# Antibody Fv design against a universal stress protein from Actinokineospora

Target sequence: MKDGLAVIVVGVDGSQASLNAFAWSAGMARRENARLVLVYVEPLANPAYWTGVGVAGAREAAVAYVDELHLDGTRYLDPIGVPWEVVHISGDPARGIEAAAEQVGADCIVVGRSRHGRVTRNLISDAARPVVVVP

Starting design: VH: EVQLVQSGAEVKKPGESLKISCKGSGYLFRYREIGWVRQMPGKGLEWMGIIDVKNSKTRYSPSFQGQVTISADKSISTAYLQWSSLKASDTAMYYCARAQSINWIFEFWGQGTLVTVSS VL: DIVMTQSPDSLAVSLGERATINCKSSQSYSNNNNNKNNVAWYQQKPGQPPKLLIYWASFRASGVPDRFSGSGSGTDFTLTISSLQAEDVAVYYCQQSNRYSVTFGQGTKVEIK

In silico complex, binder last:
Amino acid sequence: MKDGLAVIVVGVDGSQASLNAFAWSAGMARRENARLVLVYVEPLANPAYWTGVGVAGAREAAVAYVDELHLDGTRYLDPIGVPWEVVHISGDPARGIEAAAEQVGADCIVVGRSRHGRVTRNLISDAARPVVVVP
Amino acid sequence: EVQLVQSGAEVKKPGESLKISCKGSGYLFRYREIGWVRQMPGKGLEWMGIIDVKNSKTRYSPSFQGQVTISADKSISTAYLQWSSLKASDTAMYYCARAQSINWIFEFWGQGTLVTVSS
Amino acid sequence: DIVMTQSPDSLAVSLGERATINCKSSQSYSNNNNNKNNVAWYQQKPGQPPKLLIYWASFRASGVPDRFSGSGSGTDFTLTISSLQAEDVAVYYCQQSNRYSVTFGQGTKVEIK
């Protein structure tokens, strides 16, 4: 018998909206005694990688962000007793977040409201589990 | 750029000890997991084990438990694979690889360290 | 003691034709609710380390051409090269893993017919 939330996925991309989603989901994970899975989906098929021009800059930014997520988990989640992990994958954000949620057995997905709304809209339209959108 | 740079080729005799290294750069080494993979000449890939560098927790393949030691030094961003007493059957290429995530799928690989053990 | 068995052991395919490699697990790690289809495919060319092609059975790794695709679930997984190119001559390995162990298939050598 399930007793509420055990695994929460939060989609992160470095935006203020995703930071708000992270903060909200951290609080929920603590209250629910759940673990938090931070999912960053790096865009697939970056044209800069195909030409080699600008490749180091774009790729280095993605690597640095993943490092920052590990620091954030250590800095902000460890003190409140929330178990956590980081998932870094490549592809379409909505598809990647949903796939990561399926892979880890997430009970819900938390995302920030993005300026374009496309990722949020795509997640909701095909939702296999509850989606929480944090303003 | 994420890189795993391994130590150079080794030629050893049976019974000698050996410690080979894998230095990670371009990312925060201490927060990631490093696996080791053996490839004997003309053979396939064999997973030897993995270390979670953050907490120094290791997991070994049953075939390699007690045969090698996996370790890491966070201060110099380096993982190690070590034998106390080499055998001729240890002749192989050894790769280190960084796990993509907790899924233990290896996205970044070192160039390999060839170890030759012969009398 | 999980065994990953690839078939065939070697495969000769004409340029531009489809190549299909199968991988079967003796038991499924993926029947655990946290490890569904945690299967990868690697390409290894002579003198080079393996290169990740596919993860989670069907997700292409960064920089991998569209002609490579993965499918399958449970114990049966497939790597498909839709239109074989000269540079695709290599040995291909499947891998299954969980939080406890990693197992590679024995490899499939792909050659130009």

The site on this universal stress protein spans a helix running through Val63, Asp67, His70 and Asp78, a strand from Trp84 to Ser90, and another helix from Arg95 to Val104. At the start, the heavy chain's CDR-H1 lies along the first helix and its CDR-H3 reaches the strand, while the light chain's CDR-L2 covers the strand and the second helix.

Binder residues are marked heavy or light and numbered sequentially along each chain, without an antibody numbering scheme. All structures and binding outcomes here are computed predictions, not measurements. Each trial makes one change to the template, meaning the best design so far, and is compared with it.

Trial 1. Heavy Y27T is predicted to impair binding severely. Heavy Tyr27, in CDR-H1, only grazes target Val63 and Asp67, yet with threonine there the Fv has no reliable placement on the target. Such light contact does not explain the loss, so the tyrosine may matter for the shape of its loop. The starting design remains the template.

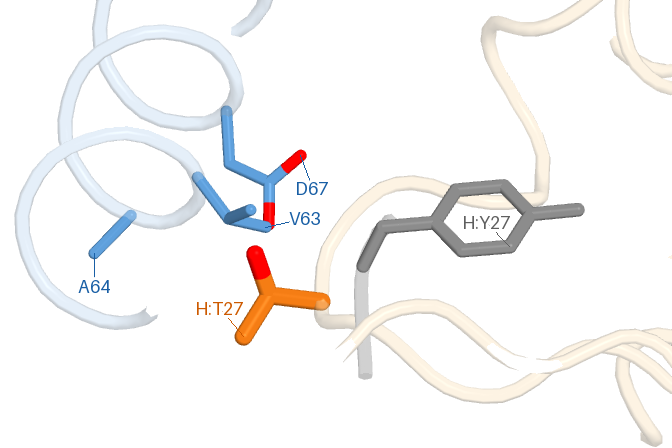
Heavy Y27T overlaid on the template's pose near target Val63, Ala64 and Asp67, with the old side chain gray, the new one orange and target residues blue, as in the other close-ups. Only one of the repeated predictions is pictured each time, with dashes for its possible hydrogen bonds; the discussion ignores those that don't recur across predictions.

Trial 2. Light R99N leaves the modelled interaction essentially unchanged. Light Arg99, in CDR-L3, sits near target Arg35, a pairing of two positive charges. Asparagine removes that pairing and makes no lasting contact of its own, while light Asn35 gains a backbone-to-backbone hydrogen bond with target Gln103. The like charges seem to cost little, and the change is not kept.

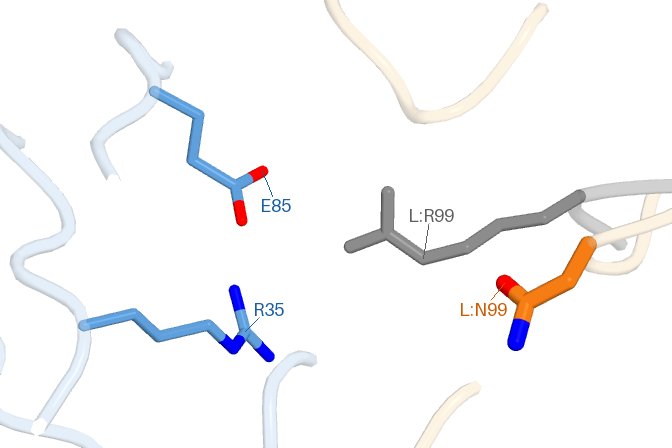
Light R99N, shown with target Arg35 and Glu85.

Trial 3. With heavy R32S, the design ranks far higher. Heavy Arg32, in CDR-H1, rests against target His70, whereas the serine has no consistent contact. The Fv shifts and forms new contacts: heavy Tyr31 hydrogen-bonds to target Thr74, heavy Ile102 meets target Val87, and light Ser58 hydrogen-bonds to target Arg95. The long arginine may have been holding the Fv away from a better fit. This variant becomes the template.

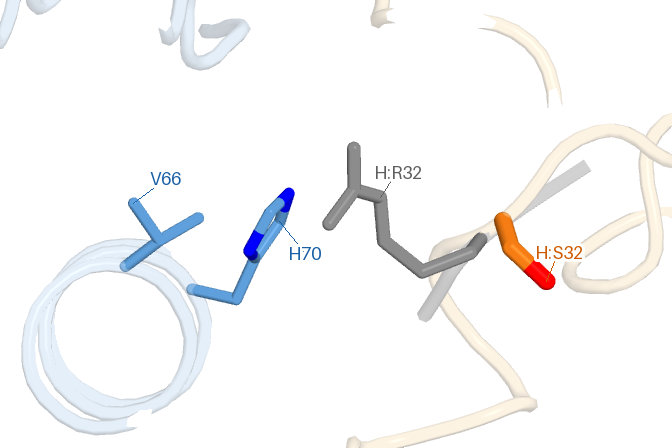
Heavy R32S, shown with target Val66 and His70.

Trial 4. The predicted effect of heavy K54R is positive. In the template, heavy Lys54 of CDR-H2 only brushes target Asp78 and Trp84. Arginine keeps the positive charge and lies against Trp84, plausibly because its flat guanidinium group suits an aromatic ring. Heavy Ile102 also gains contact with target Val104, while heavy Glu1 loses its backbone hydrogen bond to target Glu60. The change joins R32S in the template.

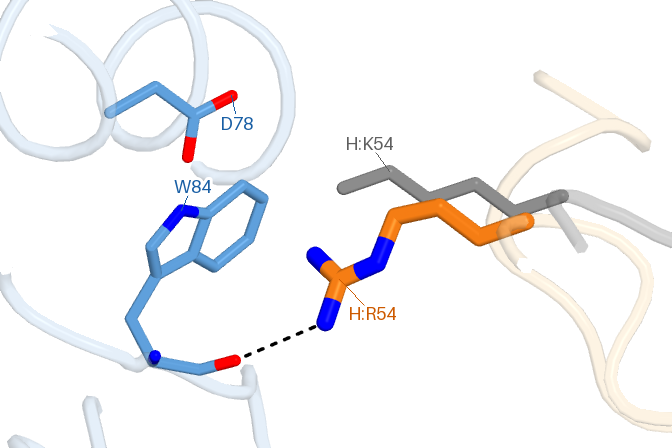
Heavy K54R, shown with target Asp78 and Trp84.

Trial 5. Heavy Y27M scores far below the template. The tyrosine's slight contact with target Val63 and Asp67 gives way to a complex that cannot be modelled with confidence. Methionine is longer and more hydrophobic than threonine but is no rescue, which suggests that nonpolar bulk alone is not enough here. Heavy Tyr27 stays.

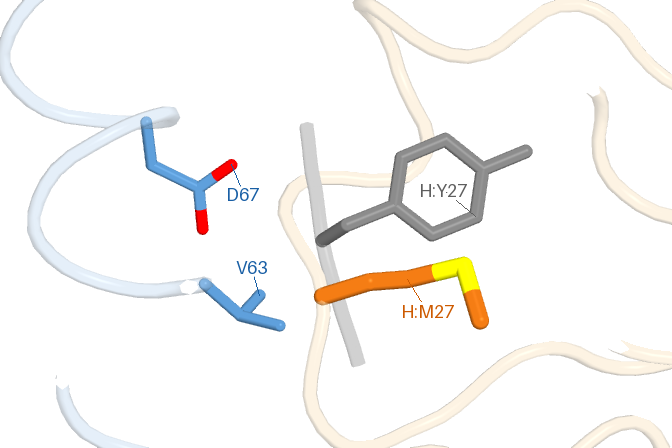
Heavy Y27M, shown with target Val63 and Asp67.

Trial 6. Heavy I102N makes the modelled interaction much weaker. Heavy Ile102, in CDR-H3, nestles among target Glu85, Val87, Gln103 and Val104, between the strand and the second helix. With asparagine, no dependable pose emerges. The two side chains are similar in size, so the likely problem is a polar amide placed against the valines. The change is dropped.

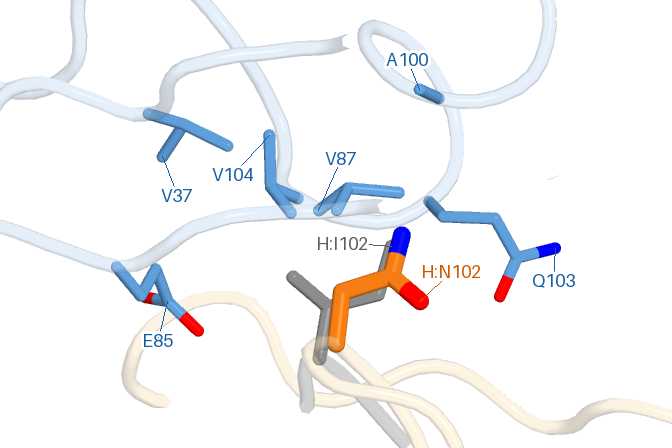
Heavy I102N overlaid on the template's pose, among target Val37, Glu85, Val87, Ala100, Gln103 and Val104.

Trial 7. Light S58R ranks far lower than the template. Light Ser58, in CDR-L2, hydrogen-bonds to target Arg95, and replacing it leaves the Fv's position uncertain. An arginine here would probably crowd Arg95 and bring a like charge to where a small hydroxyl group was. The serine is retained.

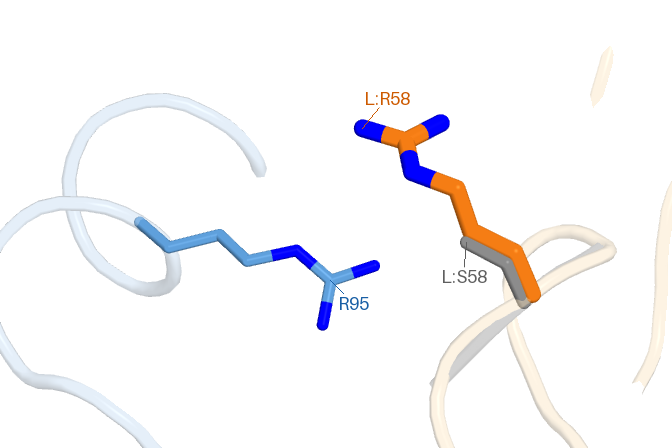
Light S58R overlaid on the template's pose, beside target Arg95.

Trial 8. For heavy I102W, the predicted effect is strongly negative. Tryptophan keeps the isoleucine's contacts with target Glu85, Val87, Gln103 and Val104 and adds a hydrogen bond to Glu85. Elsewhere, heavy Glu1 regains its backbone hydrogen bond to target Glu60, light Trp56 meets target Val87, and light Ser62 meets target Arg59. These gains do not account for the outcome. The large ring may fit the space poorly, which together with the asparagine result suggests that both size and hydrophobicity matter. Heavy Ile102 stays.

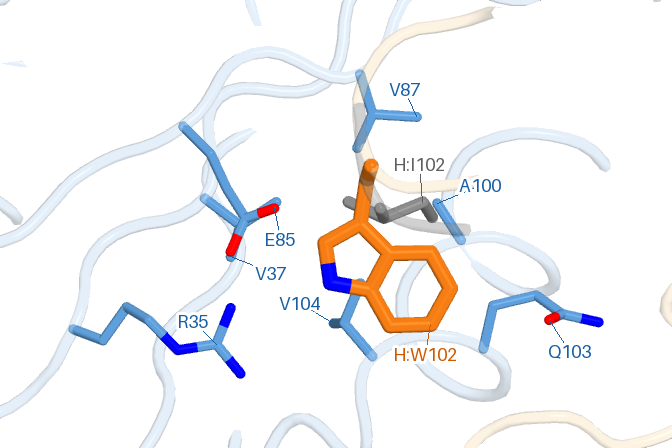
Heavy I102W, shown with target Arg35, Val37, Glu85, Val87, Ala100, Gln103 and Val104.

Trial 9. Light Y100D scores about level with the template. Neither tyrosine nor aspartate at this CDR-L3 position holds a contact with the target. The neighbouring light Arg99 is no longer close to target Arg35, but as in trial 2, relieving that pairing brings no predicted benefit. The template is unchanged.

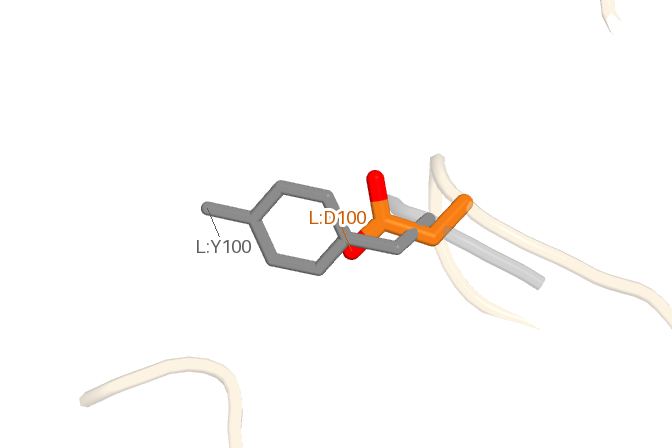
Light Y100D, with no target residue near enough to be drawn.

Trial 10. Heavy Y27F is predicted to impair binding greatly. Phenylalanine keeps the ring that skims target Val63 and Asp67 and lacks only the hydroxyl, yet it too yields no trustworthy pose. All the replacements tried here lack tyrosine's hydroxyl-bearing ring, so that group may help hold CDR-H1 in shape, although the target contacts cannot show this. The change is discarded.

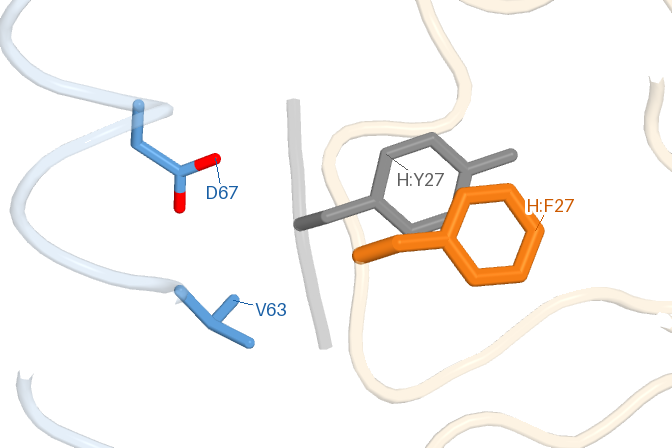
Heavy Y27F, shown with target Val63 and Asp67.

Trial 11. Heavy E33W is predicted to improve binding. Neither the glutamate nor the tryptophan at this CDR-H1 position makes steady contact with the target, and the differences appear in CDR-H3. Heavy Gln100 now lies against target His88 and hydrogen-bonds to its backbone. Heavy Ser101 trades a hydrogen bond to the backbone of target Val86 for one to target Glu85, and heavy Ile102 loses touch with Glu85. The effect therefore looks indirect, perhaps through repositioning CDR-H3 along the strand. The template now carries heavy R32S/E33W/K54R.

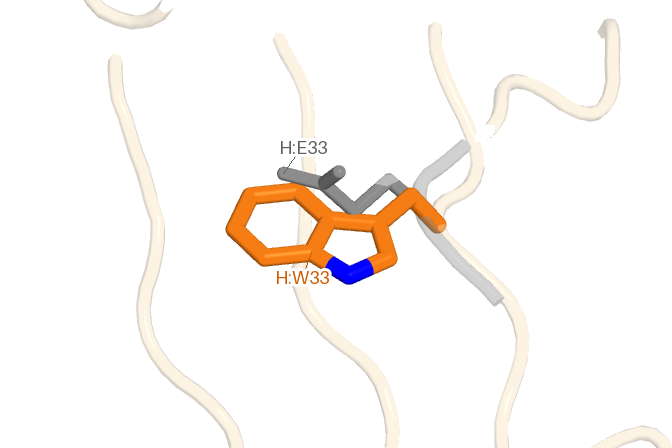
Heavy E33W, with no target residue close enough to appear.

Trial 12. The modelled interaction gets weaker with light F59D. Light Phe59, in CDR-L2, covers target Arg95 and Ala99, whereas aspartate forms a salt bridge with Arg95 and the pose shifts. Heavy Arg54 gains a hydrogen bond to the backbone of target Trp84, and light Gln43 and Lys51 reach target Trp50. However, heavy Gln100 no longer lies against target His88, and target Gln103 loses both its contact with light Trp56 and its hydrogen bond to the backbone of light Lys36. The charge pair apparently cannot replace the ring's nonpolar cover of this helix, and the phenylalanine is kept.

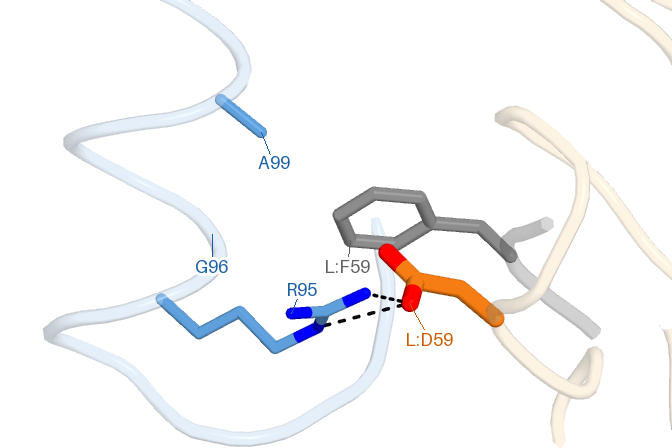
Light F59D, shown with target Arg95, Gly96 and Ala99.

Trial 13. Heavy Y31L drops the design far below the template. Heavy Tyr31, in CDR-H1, sits against target His70 and Trp84 and hydrogen-bonds to target Thr74, linking the first helix to the strand. The leucine variant finds no convincing placement. Leucine offers neither an aromatic face nor a hydroxyl, and this trial cannot separate the two losses. The tyrosine stays.

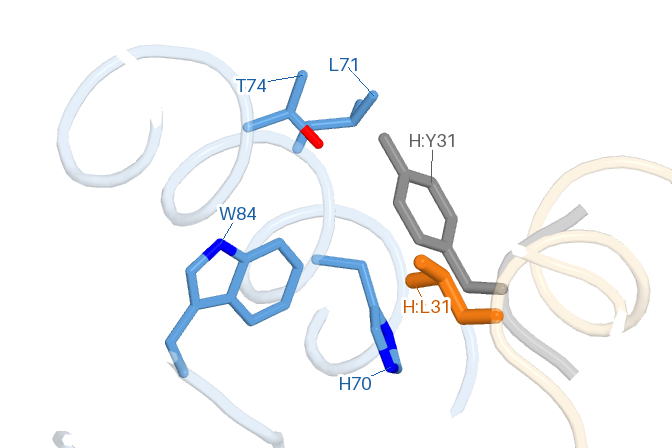
Heavy Y31L overlaid on the template's pose, near target His70, Leu71, Thr74 and Trp84.

Trial 14. With heavy R30W, the modelled interaction is far weaker. Heavy Arg30, in CDR-H1, has no persistent target contact, but tryptophan in its place leaves the pose unresolved. No lost contact explains this. A bulky ring might disturb the loop beside heavy Tyr31, or the arginine's charge might matter at a distance. The change is not carried forward.

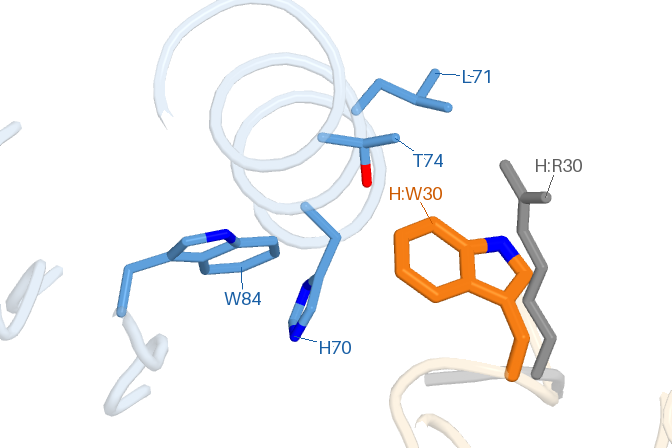
Heavy R30W, shown with target His70, Leu71, Thr74 and Trp84.

Trial 15. Light Y55G has a large negative predicted effect. Light Tyr55 is a framework residue just before CDR-L2, and its ring rests on target Ile89. With glycine, the Fv cannot be placed reliably. Removing the side chain probably uncovers this hydrophobic spot and may also loosen the adjoining loop. The template keeps its tyrosine.

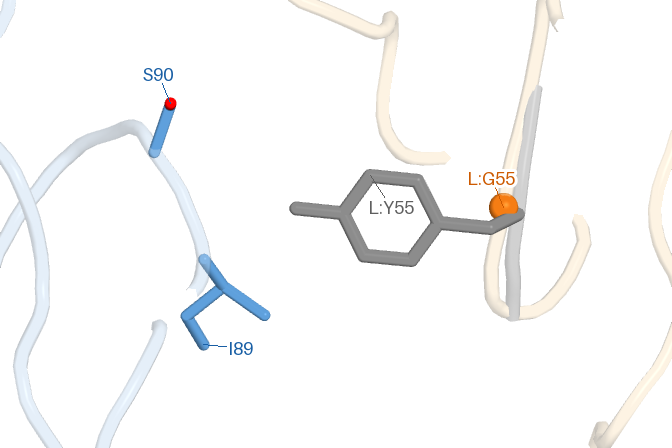
Light Y55G overlaid on the template's pose, near target Ile89 and Ser90.

Trial 16. Light Y55W ranks lower than the template, though by a smaller margin than glycine did. Tryptophan still lies against target Ile89, while heavy Ile102 regains contact with target Glu85 and loses it with target Gln103. An aromatic ring thus seems to preserve the basic contact, but the larger one may nudge the nearby interface out of its best fit. The change is set aside.

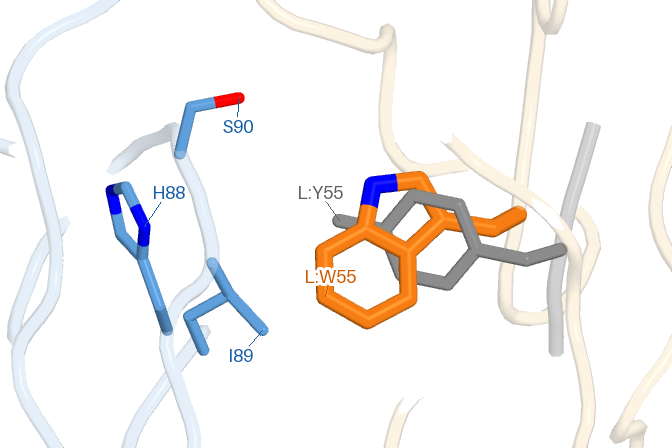
Light Y55W, shown with target His88, Ile89 and Ser90.

The best design overall is the template from trial 11, with heavy R32S/E33W/K54R and the original light chain. It ranks far higher than the starting design, and its interface is predicted with confidence.

Final design: VH: EVQLVQSGAEVKKPGESLKISCKGSGYLFRYSWIGWVRQMPGKGLEWMGIIDVRNSKTRYSPSFQGQVTISADKSISTAYLQWSSLKASDTAMYYCARAQSINWIFEFWGQGTLVTVSS VL: DIVMTQSPDSLAVSLGERATINCKSSQSYSNNNNNKNNVAWYQQKPGQPPKLLIYWASFRASGVPDRFSGSGSGTDFTLTISSLQAEDVAVYYCQQSNRYSVTFGQGTKVEIK

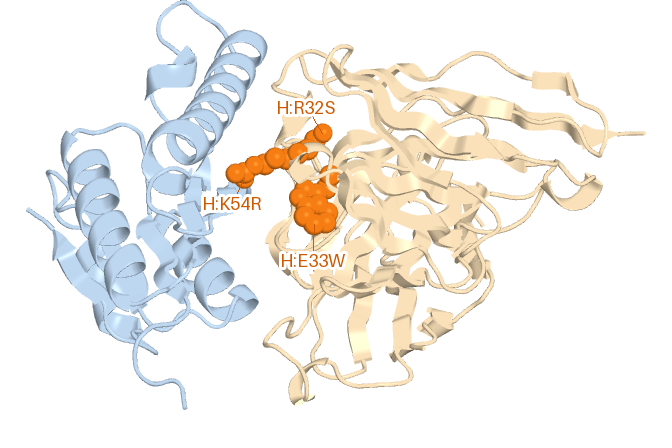
The whole final complex, with the target pale blue, the binder pale orange and the side chains that differ from the start as orange spheres.

Against this target, the predictions favor aromatic and hydrophobic side chains of well-matched size. On the heavy chain, they favor Tyr31 against target His70, Thr74 and Trp84, and the compact, nonpolar Ile102 against target Val87, Gln103 and Val104. On the light chain, they favor Tyr55 on target Ile89 and Phe59 over target Arg95 and Ala99. Heavy Leu28, at target Asp67 and Leu71, and light Trp56, between target Ile89 and the second helix, also carry the modelled interface but were not varied.

The favored polar contacts come from heavy Arg54, which in the final model both lies against target Trp84 and forms a salt bridge with target Asp78, and from the small light Ser58 at target Arg95. Heavy Gln100 and Ser101 add hydrogen bonds along the strand. In CDR-H1, the predictions also favor Tyr27, Arg30, Ser32 and Trp33, although these touch the target little or not at all.

The predictions argue against a long arginine at heavy 32 or light 58, tryptophan at heavy 30, heavy 102 or light 55, a polar side chain like asparagine at heavy 102, and trading the ring at light 59 for a salt bridge. They also disfavor every tested replacement of heavy Tyr27, heavy Tyr31 and light Tyr55, while the changes tried at light 99 and 100 make little difference.